# Side-chain changes in a minibinder against Smc

The target was the chromosome partition protein Smc from Planctomycetota, possibly a single domain of it. Its site was a largely helical surface, where histidines, glutamines and acidic side chains lay alongside a few aliphatic ones.

Target sequence: MRTQLEETLHHLHQQLSEIDTLQPDEKARLQAAVHEIQESLDREEVSSHSLAERLSEATSQFSEAHPSLANSVGRVADMLAQMGI

Starting binder sequence: SSLRDALKAILATLEAGETDADKLEKQLKAARKAFEEAPEKLRTDRIGRILEEAAENIEELRKAPEDDKEYYQYFLAFTIRRAIRAVEEILAQ

In silico complex, binder last:
Amino acid sequence: MRTQLEETLHHLHQQLSEIDTLQPDEKARLQAAVHEIQESLDREEVSSHSLAERLSEATSQFSEAHPSLANSVGRVADMLAQMGI
Amino acid sequence: SSLRDALKAILATLEAGETDADKLEKQLKAARKAFEEAPEKLRTDRIGRILEEAAENIEELRKAPEDDKEYYQYFLAFTIRRAIRAVEEILAQ
Repeated sequence: MRTQLEETLHHLHQQLSEIDTLQPDEKARLQAAVHEIQESLDREEVSSHSLAERLSEATSQFSEAHPSLANSVGRVADMLAQMGI
Repeated sequence: SSLRDALKAILATLEAGETDADKLEKQLKAARKAFEEAPEKLRTDRIGRILEEAAENIEELRKAPEDDKEYYQYFLAFTIRRAIRAVEEILAQ
């Protein structure tokens, strides 16, 4: 599970770094979320249910313009929710 | 192992706040050389892929606007920690 989350986070990071049509506040929020996930993994605190909810809610903002990004965010959110249960 | 030591040197550079991609690239080249010379048990596809991800992260850092440098530097540190953990897991067996 942790290894899969790390790999999915790397993929999300690459998509985020390559997209140039993302609103600056959307990009900043996703970068902050990536950072928070990294902190949780580094501290071995496997549960971040509120972060999973924030990521899931954010996917609706990206789905029409950036479906691949929205899918990656959803996968991360699902993995975080599973680790929190 | 010389691979673990090389990776820890990169992490220490990053934790000191370094964002100079050329310096980090030189250190990563040393880690890649140590990987190629490592015992077979350490020359795994997983560690090789993480080292390639680190190279990509350095190029992202090089191209990043100044306001974003800290994010890319921090993400590179995350990638290096993943590599160190993978090495240490094998050495603990």

The 93-residue binder faced this site with its third and fourth helices. All complexes were modelled and all outcomes predicted from them; nothing was measured. Each trial altered the running best, initially the starting design, and changes always refer to binder residues.

Trial 1. For E56Q+Y71Q, predicted affinity declined steeply from the running best. E56 on helix 3 had hydrogen-bonded to target Q14, while Y71 on helix 4 had lain against target H13, Q31 and V34 and hydrogen-bonded to H13. The variant could not be placed reliably. Glutamine lacks tyrosine's broad ring, a plausible cost, but the two changes were not separated.

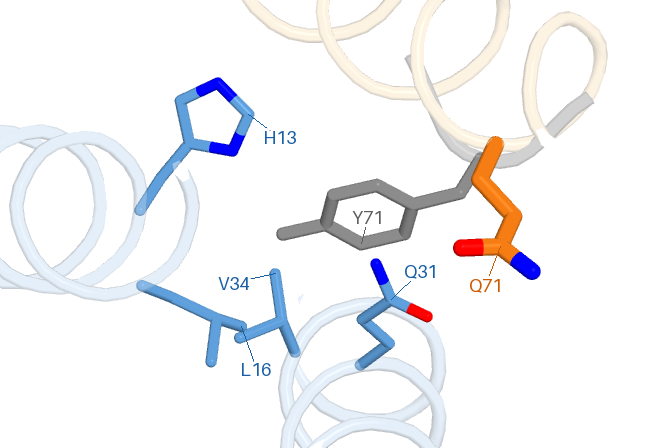
Y71Q laid onto the earlier design's pose, with the old side chain gray, the new one orange, and target H13, L16, Q31 and V34 blue. Each close-up shows one of several predicted models, with close polar atoms joined by dashes; a bond that most other predictions lack is treated as absent in the text.

Trial 2. The bottom line on R85I was poorer predicted binding. R85 on helix 4 had formed a salt bridge with target E6 and rested against target R2 despite their like charges. Isoleucine removed that repulsion, yet gave no dependable complex. A short, nonpolar side chain may have been ill suited to this charged patch.

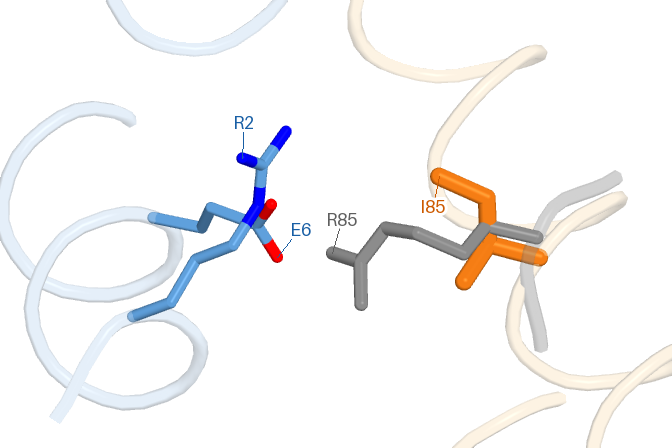
R85I beside target R2 and E6.

Trial 3. Variant F78W had higher predicted affinity than the running best and was carried forward. On helix 4, phenylalanine had contacted target E6, L9, Q38 and L41. Tryptophan kept the first three and added a hydrogen bond to target D42, made possible by its ring NH. That bond and the larger ring probably outweighed the losses elsewhere: binder F75's contact with target L9, and binder R85's salt bridge with target E6.

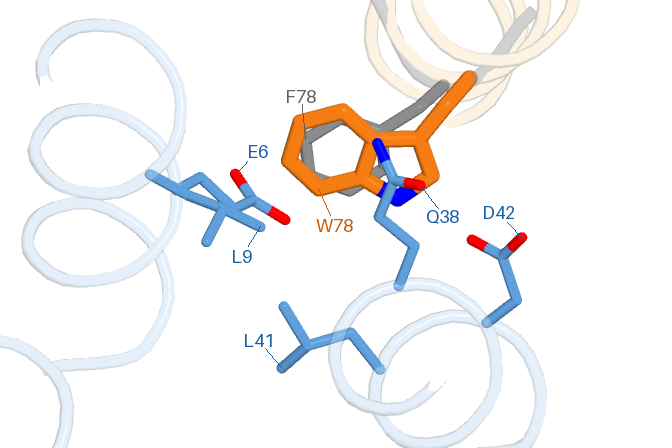
F78W among target E6, L9, Q38, L41 and D42.

Trial 4. W78Y yielded a binder expected to grip the target far less firmly than the running best. It removed the indole that had reached target D42, and no clear binding mode emerged. Since phenylalanine had been tolerated here, smaller size alone seemed an insufficient reason. Tyrosine's hydroxyl may have pointed where it could not be accommodated.

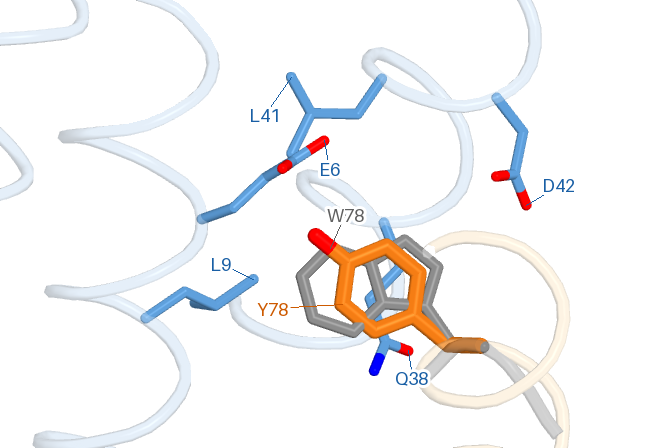
W78Y with target E6, L9, Q38, L41 and D42.

Trial 5. The Y71N+R82H variant was predicted to be a much weaker binder than the running best. Asparagine could hardly span target H13, Q31 and V34 as Y71 had. On the same helix, R82 had lain along target E6 and paired with its charge, a role unlikely to suit a shorter, mostly neutral histidine. The variant's placement was uncertain, and either change could have been responsible.

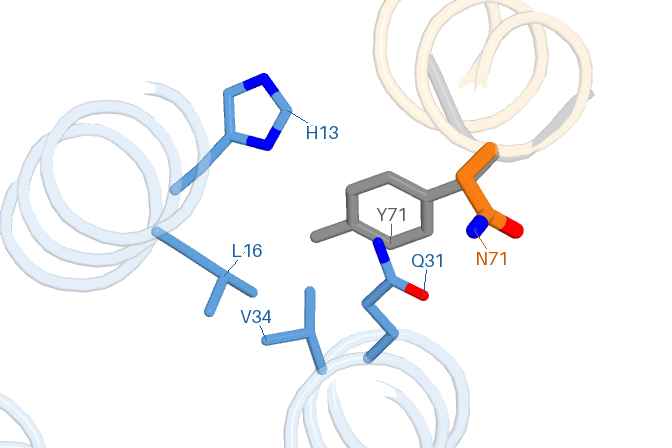
Y71N overlaid on the earlier pose, near target H13, Q31 and V34.

Trial 6. The outcome of Y71H was a large loss of predicted binding, with no trustworthy arrangement on the target. This single change showed that position 71 mattered independently. Histidine is aromatic and can form hydrogen bonds, but presumably lacked the reach and nonpolar surface with which tyrosine had covered target H13, Q31 and V34.

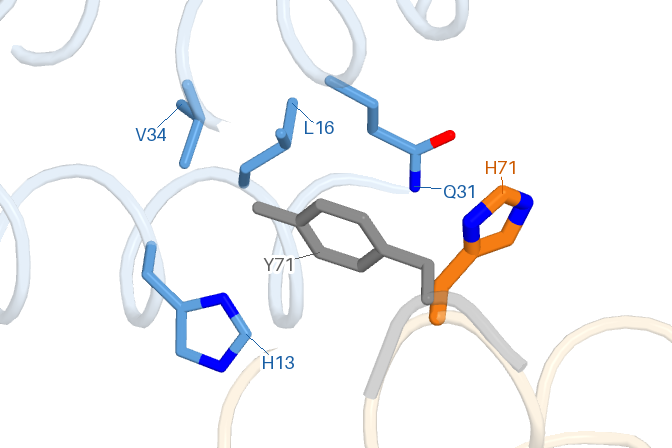
Y71H overlaid on the earlier pose, near target H13, Q31 and V34.

Trial 7. For E56R+Y71I, computed affinity fell far below that of the running best. Binder E56 had been hydrogen-bonding to target H10 and Q14, and arginine reversed its charge. Isoleucine at 71 offered nonpolar bulk but no ring, and no hydroxyl for target H13. The complex was poorly defined, in keeping with the other replacements of Y71, though arginine's share remained unknown.

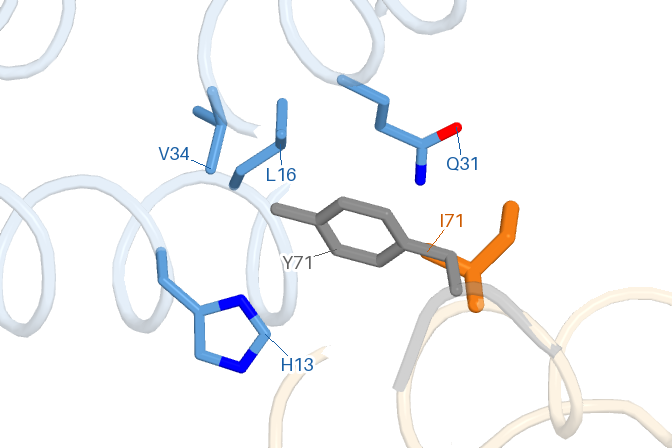
Y71I superposed on the earlier pose, with target H13, Q31 and V34.

Trial 8. E53Y+W78S came down to much poorer predicted binding. E53 on helix 3 had leaned on target H10, and tyrosine added bulk there. Serine at 78 removed the ring that had covered target E6, L9 and Q38 and bonded to D42. No convincing complex resulted. The missing ring was a likely contributor, but its effect was not isolated.

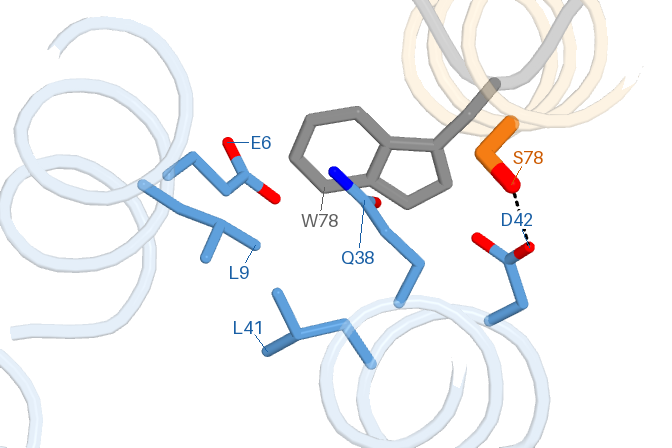
W78S among target E6, L9, Q38 and D42.

Trial 9. Variant E60R+F75I had far lower modelled affinity than the running best. E60 on helix 3 had hydrogen-bonded to target H13, and F75 on helix 4 had nestled among target H10, H13, V34 and Q38. The charge reversal, the exchange of a flat ring for a branched chain, or both may have disturbed the fit around H13. The modelled geometry was too uncertain to say.

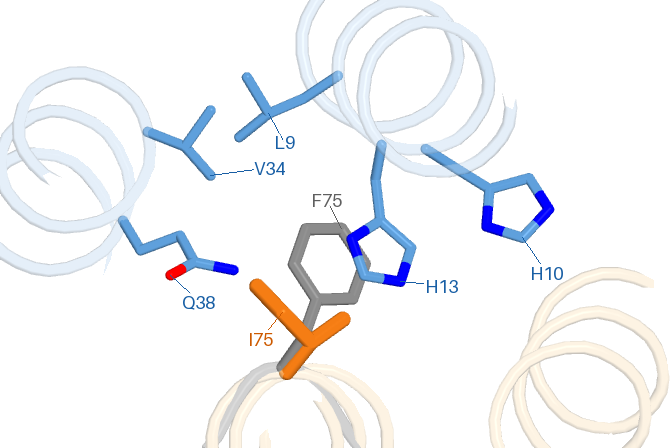
F75I laid onto the earlier pose, among target H10, H13, V34 and Q38.

Trial 10. F75S+W78Y yielded a binder predicted to hold the target much less firmly than the running best, with no settled position. Both changes altered helix 4 rings that had shared target Q38, and serine could replace little of F75's contact with target H10, H13 and V34. W78Y had been very costly alone, so the pair revealed little about serine itself.

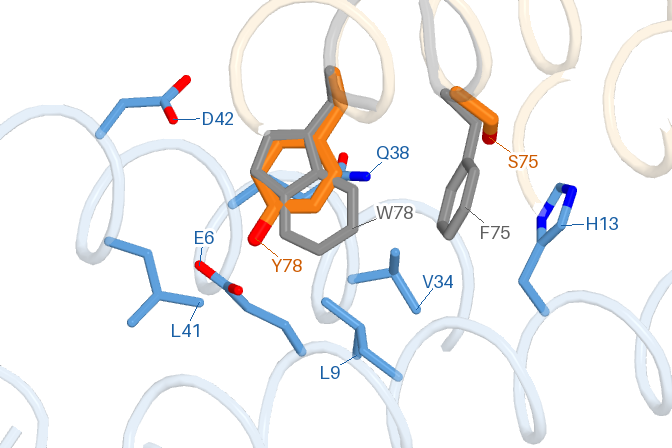
F75S+W78Y overlaid on the earlier pose, with target L9, H13, V34, Q38 and D42.

Trial 11. The R46E+F75H variant was computed to bind far more weakly than the running best. R46 on helix 3 had only grazed target T3, whereas F75 had sat in the middle of the site. A more polar ring may have been unwelcome between target H10, H13 and V34. Without a reliable complex, however, a cost from the charge reversal at 46 could not be excluded.

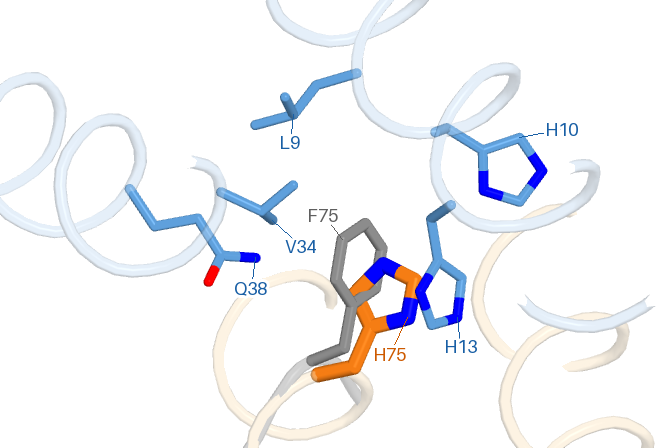
F75H superposed on the earlier pose, among target H10, H13, V34 and Q38.

Trial 12. F75T resulted in a large loss of predicted binding. Threonine is small, branched and partly polar, and probably could not reproduce phenylalanine's fit against target H10, H13, V34 and Q38. No credible bound structure emerged, and this time the effect belonged to position 75 alone.

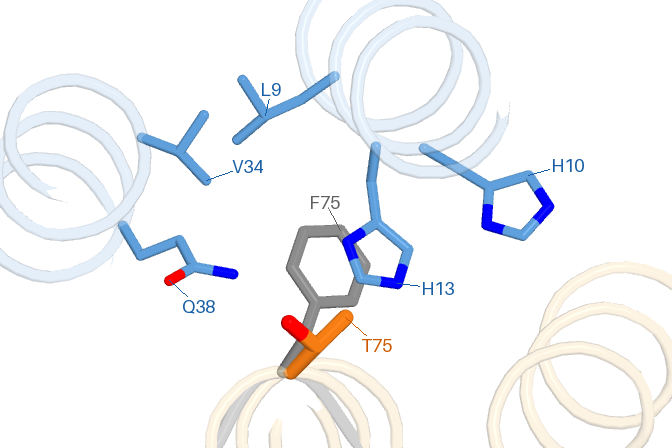
F75T laid onto the earlier pose, among target H10, H13, V34 and Q38.

Trial 13. For E56D+Y72Q, predicted affinity improved over the running best, and both changes were kept. Aspartate preserved glutamate's hydrogen bonds to target H10 and Q14. On helix 4, Y72 had simply rested against target H13 and S17, whereas glutamine hydrogen-bonded to both, suggesting a better match to this polar spot. Binder D68 also gained a hydrogen bond to target Q31. In exchange, binder E60 lost its bond to target H13, binder Y71 lost contact with target V34, and binder E53 and E60 approached the like charges of target E7 and E18, respectively.

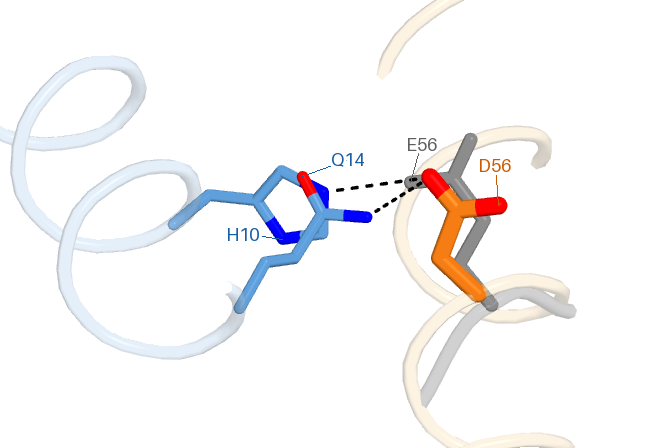
E56D beside target H10 and Q14.

Trial 14. The bottom line on D56E was essentially unaffected predicted binding, so D56 stayed. Glutamate still touched and hydrogen-bonded to target H10, and losing the bond to target Q14 carried no evident cost. Because this reversal made little difference, the preceding gain was most likely due to Y72Q.

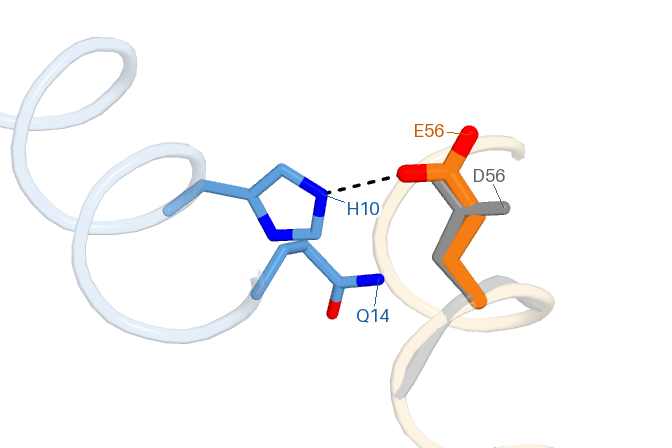
D56E beside target H10 and Q14.

Trial 15. Variant N57E+F75I had much lower predicted affinity than the running best. N57 on helix 3 had only brushed target H10 and H13, and glutamate introduced length and charge there. Isoleucine again removed the ring that had met those histidines along with target V34 and Q38. Both pairs containing F75I lacked a well-defined complex, which cast suspicion on it without isolating it.

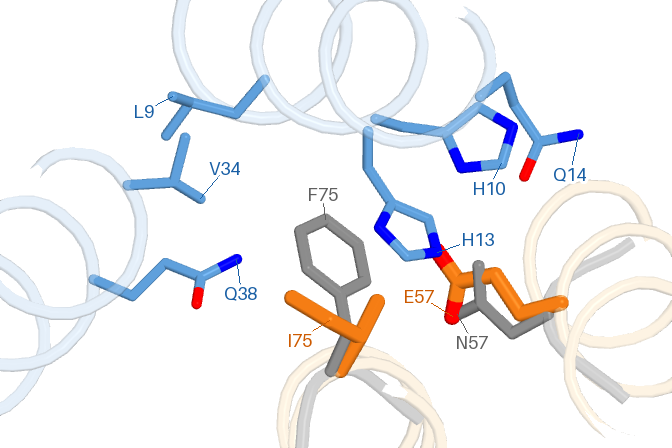
N57E+F75I with target H10, H13, Q14, V34 and Q38.

Trial 16. R46H+E60L yielded a binder expected to grip the target more firmly, and it became the running best. Position 46 traded a salt bridge, which it had by then formed with target E6, for contact with target T3. E60 had touched target S17 close to the negative charge of target E18; leucine lay against target Q14 and S17 without that repulsion. Binder N57 gained a hydrogen bond to target H10, while binder Y71 lost its bond to target H13. Charge relief and added packing plausibly helped, but neither change was tried alone.

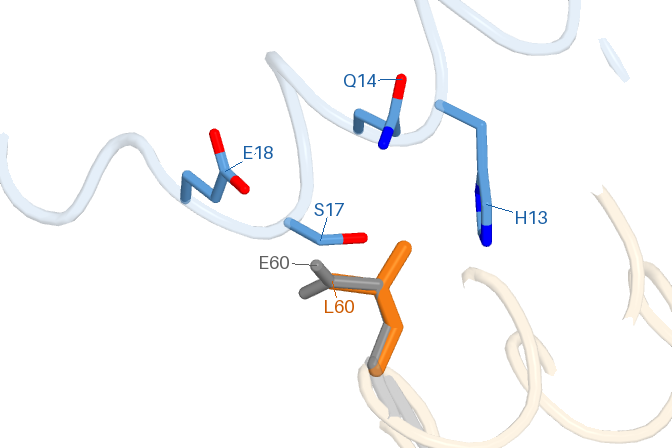
E60L near target H13, Q14, S17 and E18.

Trial 17. The L60I+R82L variant was predicted to be a weaker binder than the running best. Isoleucine retained contact with target Q14 and S17 and added H13. Nearby, binder N57 moved its hydrogen bond from target H10 to H13, and binder Y71 came away from H13. Leucine at 82 still touched target E6 but could not form the salt bridge. Either the missing charge pair or the rearrangement around H13 could have explained the decline.

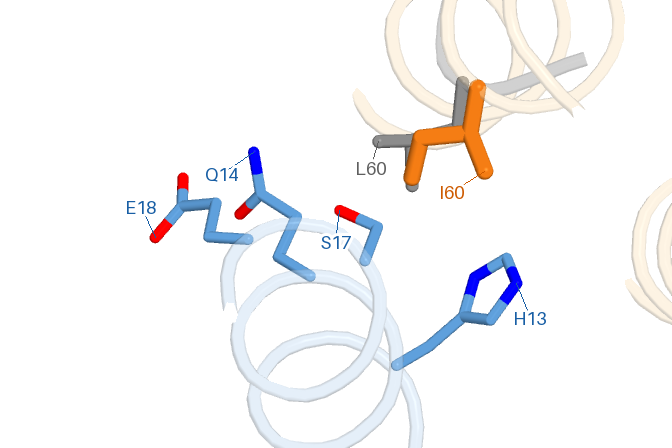
L60I near target H13, Q14, S17 and E18.

Trial 18. The outcome of F75G was a loss of predicted binding. Glycine left only a glancing contact with target H13, where the ring had also met H10, V34 and Q38, probably leaving a gap. Binder Y71 regained its hydrogen bond to target H13 and binder W78 gained one to the backbone of target Q38, while binder N57 lost its bond to target H10. The decline was milder than for F75T, tried on an earlier running best; the contacts did not clearly explain why.

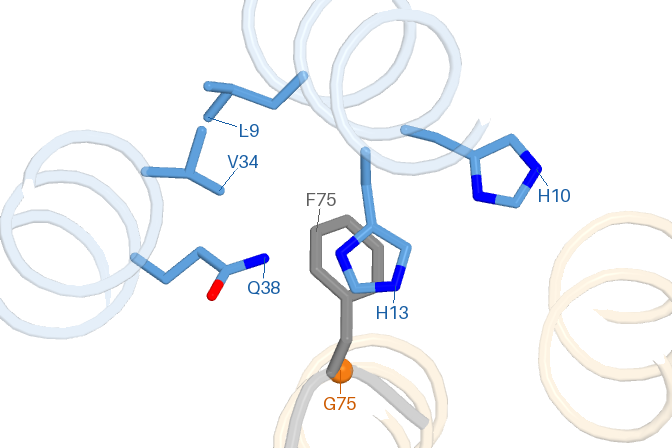
F75G among target L9, H10, H13, V34 and Q38.

The best design overall came from trial 16 and carried R46H+E56D+E60L+Y72Q+F78W. It was predicted to bind far better than the start, with a confidently modelled interface.

Final binder sequence: SSLRDALKAILATLEAGETDADKLEKQLKAARKAFEEAPEKLRTDHIGRILEEAADNIELLRKAPEDDKEYQQYFLAWTIRRAIRAVEEILAQ

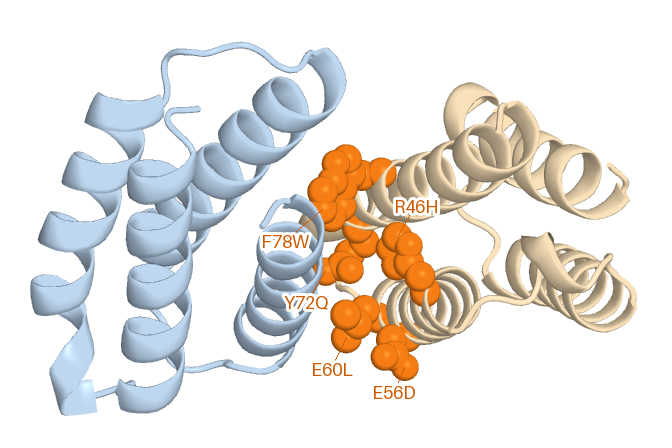
The whole final complex, with the target pale blue, the binder pale orange, and side chains that differ from the start as orange spheres.

For this target, the predictions favored an interface carried by three aromatic residues on binder helix 4: tyrosine at 71 against target H13 and Q31, phenylalanine at 75 among target H10, H13, V34 and Q38, and tryptophan at 78 over target L9 with a hydrogen bond to D42. Around them, they favored glutamine at 72 to bond with target H13 and S17, arginine at 85, which finally paired with target E44, and probably arginine at 82 opposite target E6. Binder Y74 and R81 also engaged the target but were never varied.

On helix 3, either acidic residue served at 56 beside target H10, and histidine at 46 and leucine at 60 were favored as a pair. The predictions argued against smaller side chains at 71 or 75, against treating aromatic rings as interchangeable, and against nonpolar replacements for the arginines at the charged edge of the site, most clearly at 85.